Scientist: The target is a DUF3368 domain-containing protein from Hanamia caeni, with this sequence: MVVVSDTSPVVCLIHLKQTNLLEKLFAQVLIPHSVYKELLQSDIIDNYFLHQNPFFKIKNPVNTAIVKKLGKQLDIGESEAIALSIEEKPEFLLIDESLGREIALQYNLSIKGTLGILLLGKQRKYLSEIKPLIFILQNEINFRIKPSLLQLVLQQANEQ

The starting minibinder is: KKKKKKKRDKKLLKLLSKLASLLKKSKKPTDKSIKKAFKKFFKELKKNGDDDDDDDDDDDNDFWIAYDIVITFGDKKKVVKDFKKLTR

Predicted complex (target, then binder):
Amino acid sequence: MVVVSDTSPVVCLIHLKQTNLLEKLFAQVLIPHSVYKELLQSDIIDNYFLHQNPFFKIKNPVNTAIVKKLGKQLDIGESEAIALSIEEKPEFLLIDESLGREIALQYNLSIKGTLGILLLGKQRKYLSEIKPLIFILQNEINFRIKPSLLQLVLQQANEQ
Amino acid sequence: KKKKKKKRDKKLLKLLSKLASLLKKSKKPTDKSIKKAFKKFFKELKKNGDDDDDDDDDDDNDFWIAYDIVITFGDKKKVVKDFKKLTR
Repeated sequence: MVVVSDTSPVVCLIHLKQTNLLEKLFAQVLIPHSVYKELLQSDIIDNYFLHQNPFFKIKNPVNTAIVKKLGKQLDIGESEAIALSIEEKPEFLLIDESLGREIALQYNLSIKGTLGILLLGKQRKYLSEIKPLIFILQNEINFRIKPSLLQLVLQQANEQ
Repeated sequence: KKKKKKKRDKKLLKLLSKLASLLKKSKKPTDKSIKKAFKKFFKELKKNGDDDDDDDDDDDNDFWIAYDIVITFGDKKKVVKDFKKLTR
């Protein structure tokens, strides 16, 4: 199972100390070079990250015309992640940003955000609890969710 | 005011449960059924969603949280196809 990822889901999972969840769920995570550069430049990862996490691989889209077209509305990381996903047809494109998600759906891509990754991890019993992880995202990464919707999430996860 | 918010939250839960059930039962999810259910969900979410009004970022985020829930529990291929029309 191969996925392509934009920057935000990787940032969130590194912050939660849950990068191993990506390995357990997805055998290979492809990231465009632009996404890798964003992670490096933000000091979220170091030069040893790919060696320590060999399920991450850098792969760039070949179709530069699509990247340029997408770049009119999206940043370079999202544009390359969507373009790469059109070529690779991954199980999911991992992406959190609203406009990027809308555009990805217009290209018939299957998408999943950080919360979806946590829900899948719980469903497959790789995580015993997602409630404390969501709390960290809310308090430390400005993840916004209305309390009533959070109750729905936790009910679906059996973590009321 | 507190009772109205609690009643709205209960209605949102029912709508989300209906969405998840539609996807889980592997009925051929018609664009009509899923589109109608999501339109009701978003209408209820925006209606009296907060007293601050115009928190559009929260509404978009809540929509994508609902999407992640239904894609996790539903048929992925059918969910993607149905959501394409809702997010144009």

Where does it sit?

Colleague: Against target helices spanning roughly S98 to Q106, L115 to Q123 and S148 to Q156, plus adjoining loops. The binder has 88 residues, so every higher number belongs to the target. All structures and binding outcomes here are computed, not measured.

Scientist: Each variant builds on the working design, the best so far. What do D68R, K76H and R88N do?

Colleague: Predicted binding is greatly reduced, and no reliable pose emerges. The original D68 pairs with target R101 and hydrogen-bonds to the G113 backbone, so arginine probably meets repulsion. Replacing K76, which pairs with target E91, may also hurt.

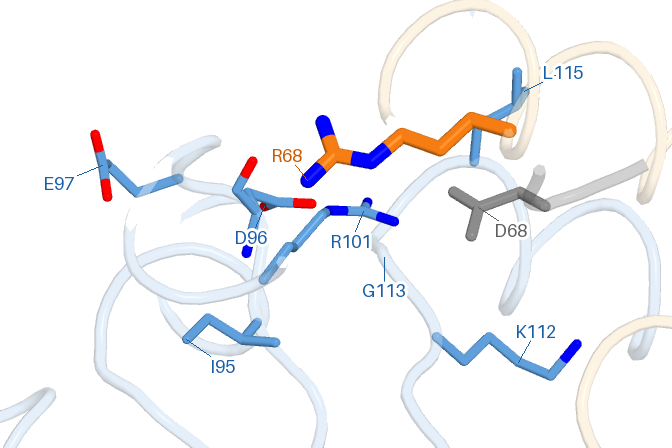
D68R overlaid on the earlier pose near target R101 and G113, with the old side chain gray, the new orange and target residues blue. Dashes in these pictures mark polar contacts in a single prediction; only those that persist from model to model count as bonds in the text.

Scientist: And L12F, K35Q and K39L?

Colleague: This variant ranks better and becomes the working design. Neither lysine holds a steady contact, whereas Q35 hydrogen-bonds to target S110 and the L109 backbone, and L39 rests against L105 and Q106. F12 reaches target L149. Engaging the binder's second helix plausibly helps, though the pose shifts and no replacement is isolated.

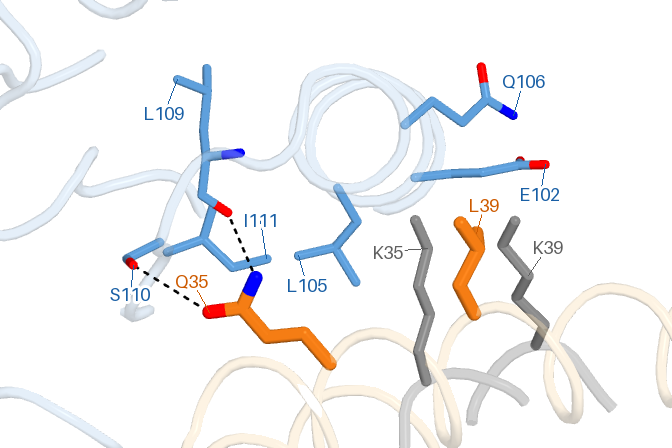
K35Q and K39L near target L105, Q106 and S110, with the old binder overlaid on the new pose.

Scientist: What about Y67Q, T72L and V79N?

Colleague: Computed binding drops sharply, leaving the binder's placement uncertain. In the working design, Y67 covers target I111, T72 hydrogen-bonds to K112, and V79 meets Q156. Losing an aromatic ring, a hydroxyl and a nonpolar side chain could each contribute.

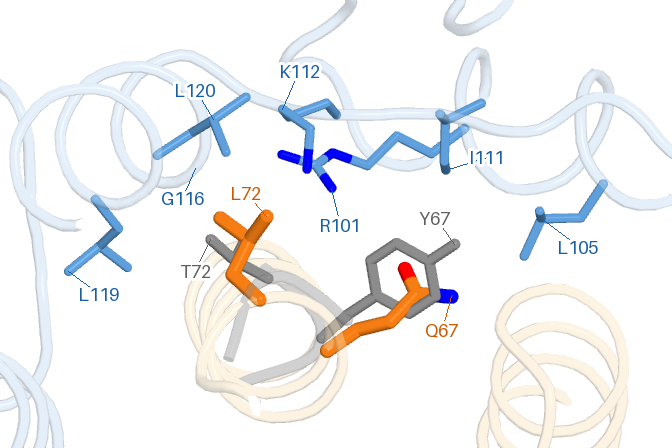
T72L and Y67Q near target I111, K112 and L119.

Scientist: How do D9E, F42I and D68H fare?

Colleague: They rank far worse. H68 keeps the hydrogen bond to target G113 but loses the R101 salt bridge, suggesting that the negative charge matters. However, E9 also loses target K146, and I42 only grazes E102.

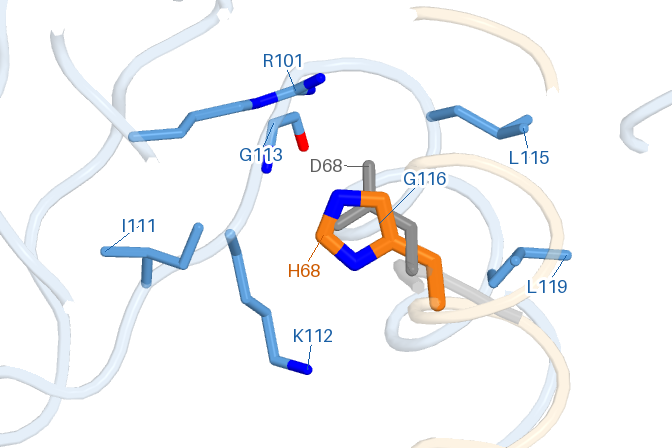
D68H beside target R101, K112 and G113.

Scientist: What happens with K43Q and I65L?

Colleague: Predicted binding is improved, and both carry forward. L65 keeps target L115, F143 and I145 while giving up L149, and Q43 stays peripheral. Elsewhere, binder K46 pairs with E102 and I69 reaches L115, so the benefit may be indirect.

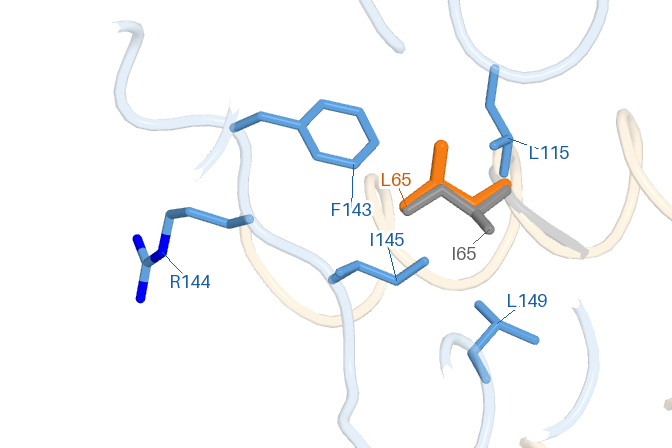
I65L among target L115, F143 and I145.

Scientist: And D62N, K81E and L86I?

Colleague: The modelled interface deteriorates. N62 preserves the aspartate's contacts and position 81 stays unengaged, but I86 leaves target Q151 and L152. The pose shifts and binder K32 loses hydrogen bonds to N108 and S110, which may explain the decline.

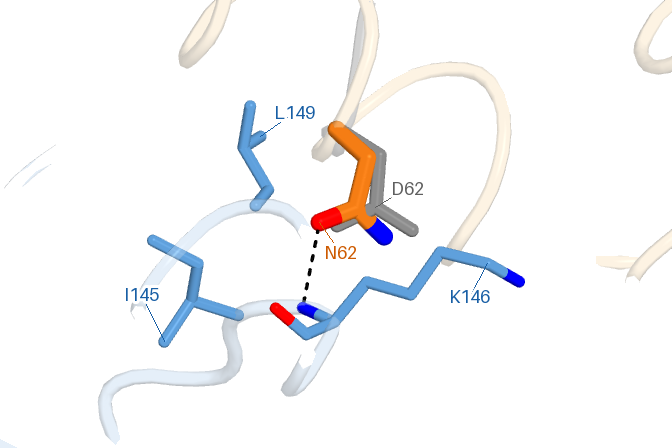
D62N beside target I145, K146 and L149.

Scientist: What of D60V, W64F and L86I?

Colleague: Computed binding goes down. F64 covers the same residues as tryptophan but lacks the ring NH to hydrogen-bond with target S98, a plausible cost. V60 also withdraws from S98, while I86 trades Q151 for S148.

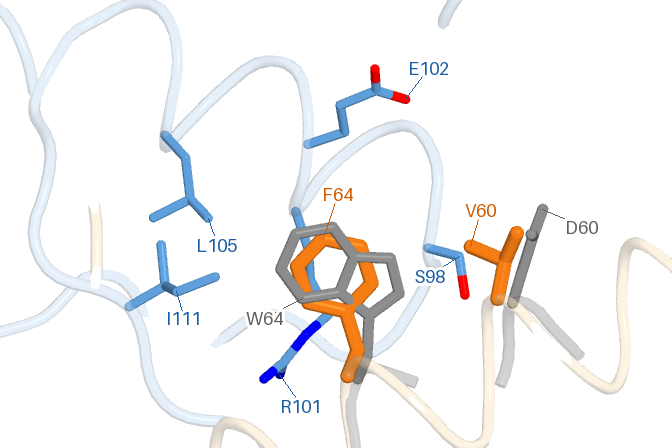
W64F and D60V near target S98, R101 and L105.

Scientist: Do V79I and F83Y change anything?

Colleague: Predicted binding is essentially unchanged, so neither is kept. I79 settles against target L152, and Y83 gains a hydrogen bond to S148 while losing L149. The gains and losses may cancel.

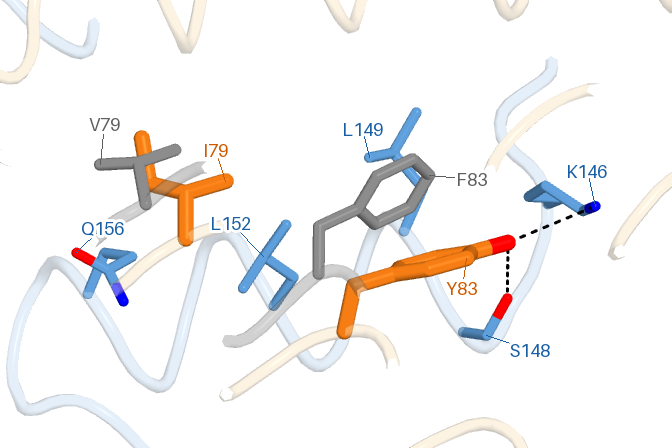
F83Y and V79I near target S148, L149 and L152.

Scientist: How about F12G, K32R and Q35L?

Colleague: They are predicted to weaken binding greatly. The pose shifts and all three positions disengage. Glycine has no ring to lay against target K146, leucine cannot reproduce glutamine's hydrogen bonds to L109 and S110, and R32 loses N108 and S110 despite keeping its charge.

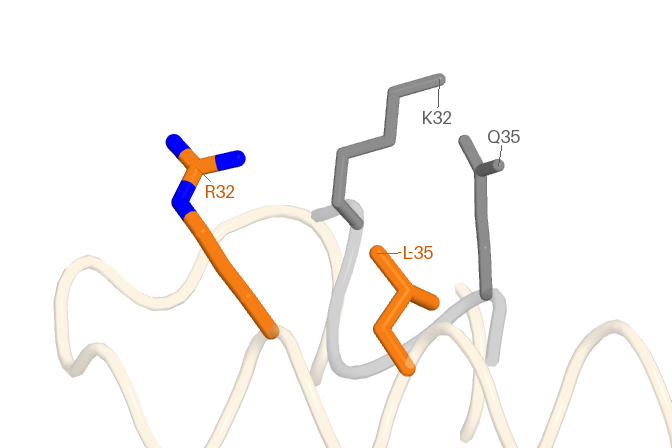
Q35L and K32R, with the old binder overlaid on the new pose and no target residue near enough to draw.

Scientist: And K40D, D62N and W64N?

Colleague: That variant ranks worse. N64 hydrogen-bonds to target S98 and R101 but no longer covers E102 and L105, suggesting that polar contacts cannot replace the broad ring. Contacts at binder positions 40 and 62 do not change.

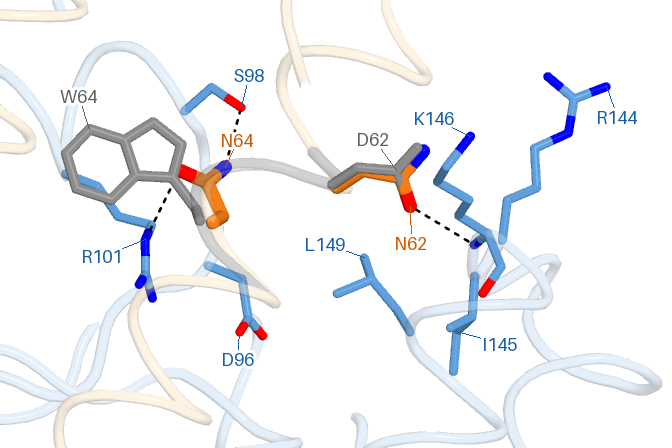
W64N and D62N near target S98, R101 and K146.

Scientist: What do L39A, A66G and I69N do?

Colleague: Predicted binding falls steeply, with no dependable pose. I69 normally sits among target L115, L119, L149, L152 and V153, where burying a polar amide is probably costly. Alanine also shortens the side chain facing L105, and glycine may loosen the binder's helix.

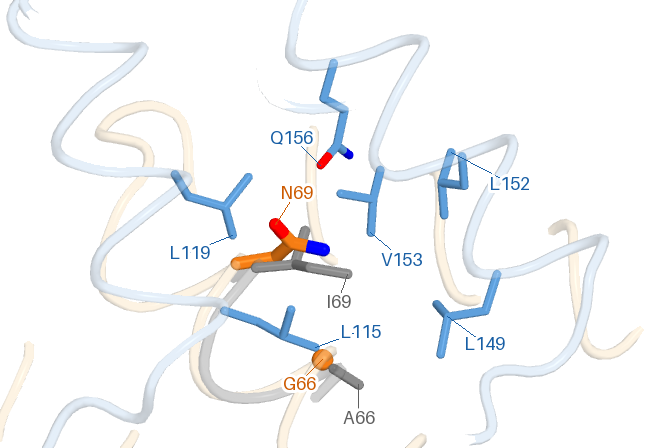
I69N and A66G near target L115, L119 and L149.

Scientist: What about R8E, A66L and L86I?

Colleague: They are predicted to strengthen binding, and all join the working design. E8 replaces a like charge near target K146 with a salt bridge. L66 rests on L149, which alanine scarcely reaches, and I86 adds S148 to Q151 and L152. L86I also appears in two poorer variants, so its own contribution is unclear.

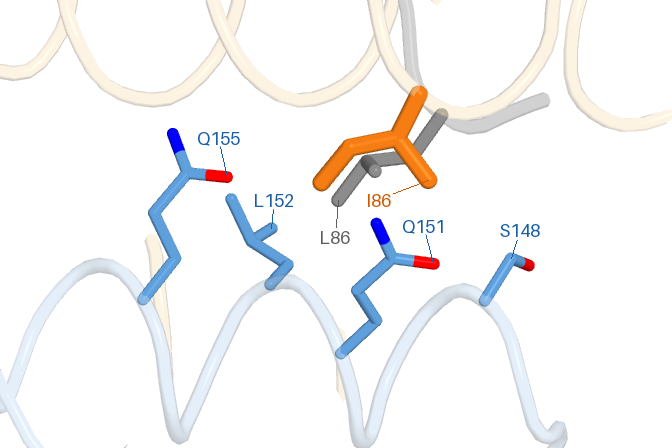
L86I beside target S148, Q151 and L152.

Scientist: And I71V with F73Q?

Colleague: Computed binding stays about level, and the working design stands. Position 71 has little contact to lose. Q73 exchanges packing against target L119 for hydrogen bonds to Q123 and Q156, apparently an even trade.

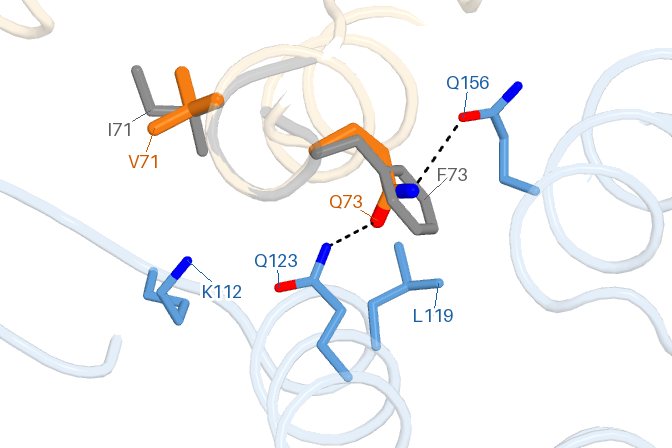
F73Q and I71V near target L119, Q123 and Q156.

Scientist: How do D9L, L65E and I86E fare?

Colleague: Predicted binding is reduced. L9 forfeits the salt bridge to target K146, E65 loses I145, and E86 only skims the surface. Placing a charge beside nonpolar L115 and F143 is probably unfavorable too.

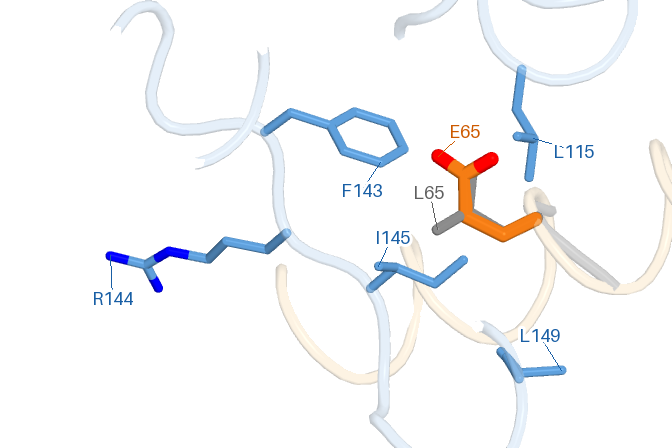
L65E among target L115, F143 and I145.

Scientist: What happens with F42I and D62Q?

Colleague: The modelled interface deteriorates severely. I42 loses target E102, while the longer Q62 adds a hydrogen bond to the R144 backbone but leaves L149. The pose shifts, and binder F12 loses K146 while K32 loses its hydrogen bonds. Both variants containing F42I rank far worse, though neither isolates it.

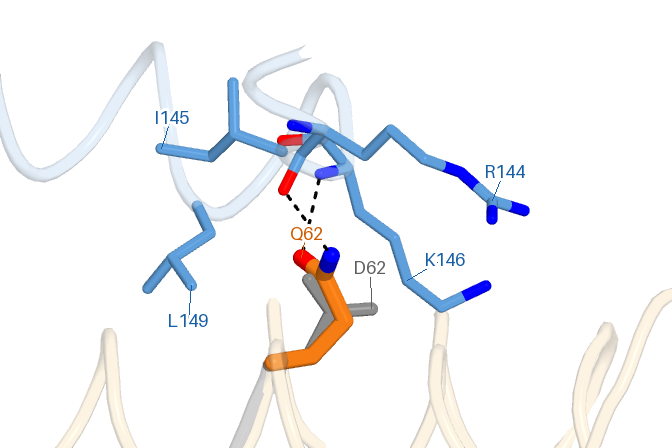
D62Q beside target R144, K146 and L149.

Scientist: And F12K, N61H and L65F?

Colleague: Computed binding goes down. K12 puts a positive charge near target K146 in place of ring packing, and H61 loses the hydrogen bond to the R144 backbone. F65 retains leucine's partners, so the other replacements seem likelier causes.

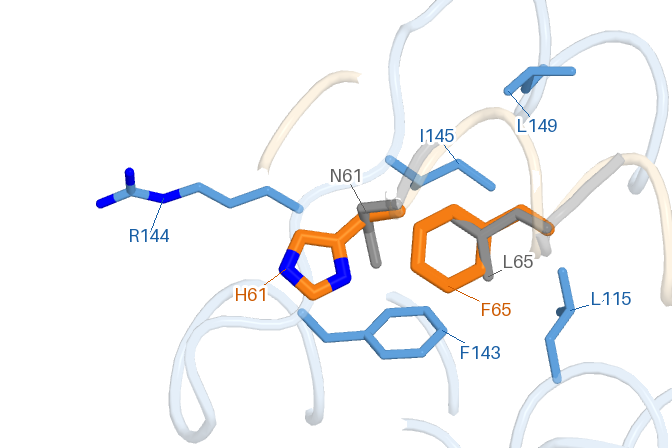
L65F and N61H near target L115, F143 and R144.

Scientist: Which design ranks best overall?

Colleague: The one carrying R8E, L12F, K35Q, K39L, K43Q, I65L, A66L and L86I. It ranks far better than the start, with a confidently predicted interface. Its sequence is: KKKKKKKEDKKFLKLLSKLASLLKKSKKPTDKSIQKAFLKFFQELKKNGDDDDDDDDDDDNDFWLLYDIVITFGDKKKVVKDFKKITR

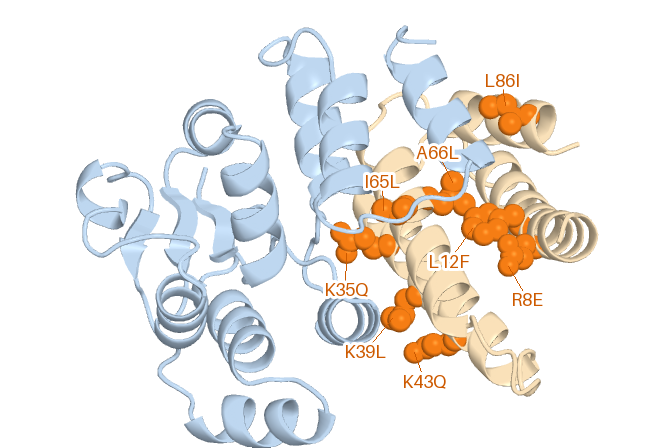
The whole final complex, with the target pale blue, the binder pale orange and side chains differing from the start as orange spheres.

Scientist: So what does this target want from a binder?

Colleague: The predictions favor a third helix that presents nonpolar side chains at 65, 66 and 69 to the patch around target L115, I145 and L149. Around these, they favor tryptophan at 64 for both coverage and hydrogen bonding, aspartate at 68 facing target R101, and retaining N61, D62, Y67 and T72.

In the binder's first helix, acids at 8 and 9 and an aromatic ring at 12 suit target K146. In its second, hydrogen-bonding side chains at 32 and 35 suit the target loop from N108 to S110, with bulky nonpolar ones at 39 and 42 against the neighboring helix.

Because the replacements come in groups, each preference is an inference. Still, the predictions argue against polar groups in the nonpolar patch, positive charges facing target R101 or K146, and shrinking the side chains that carry the packing.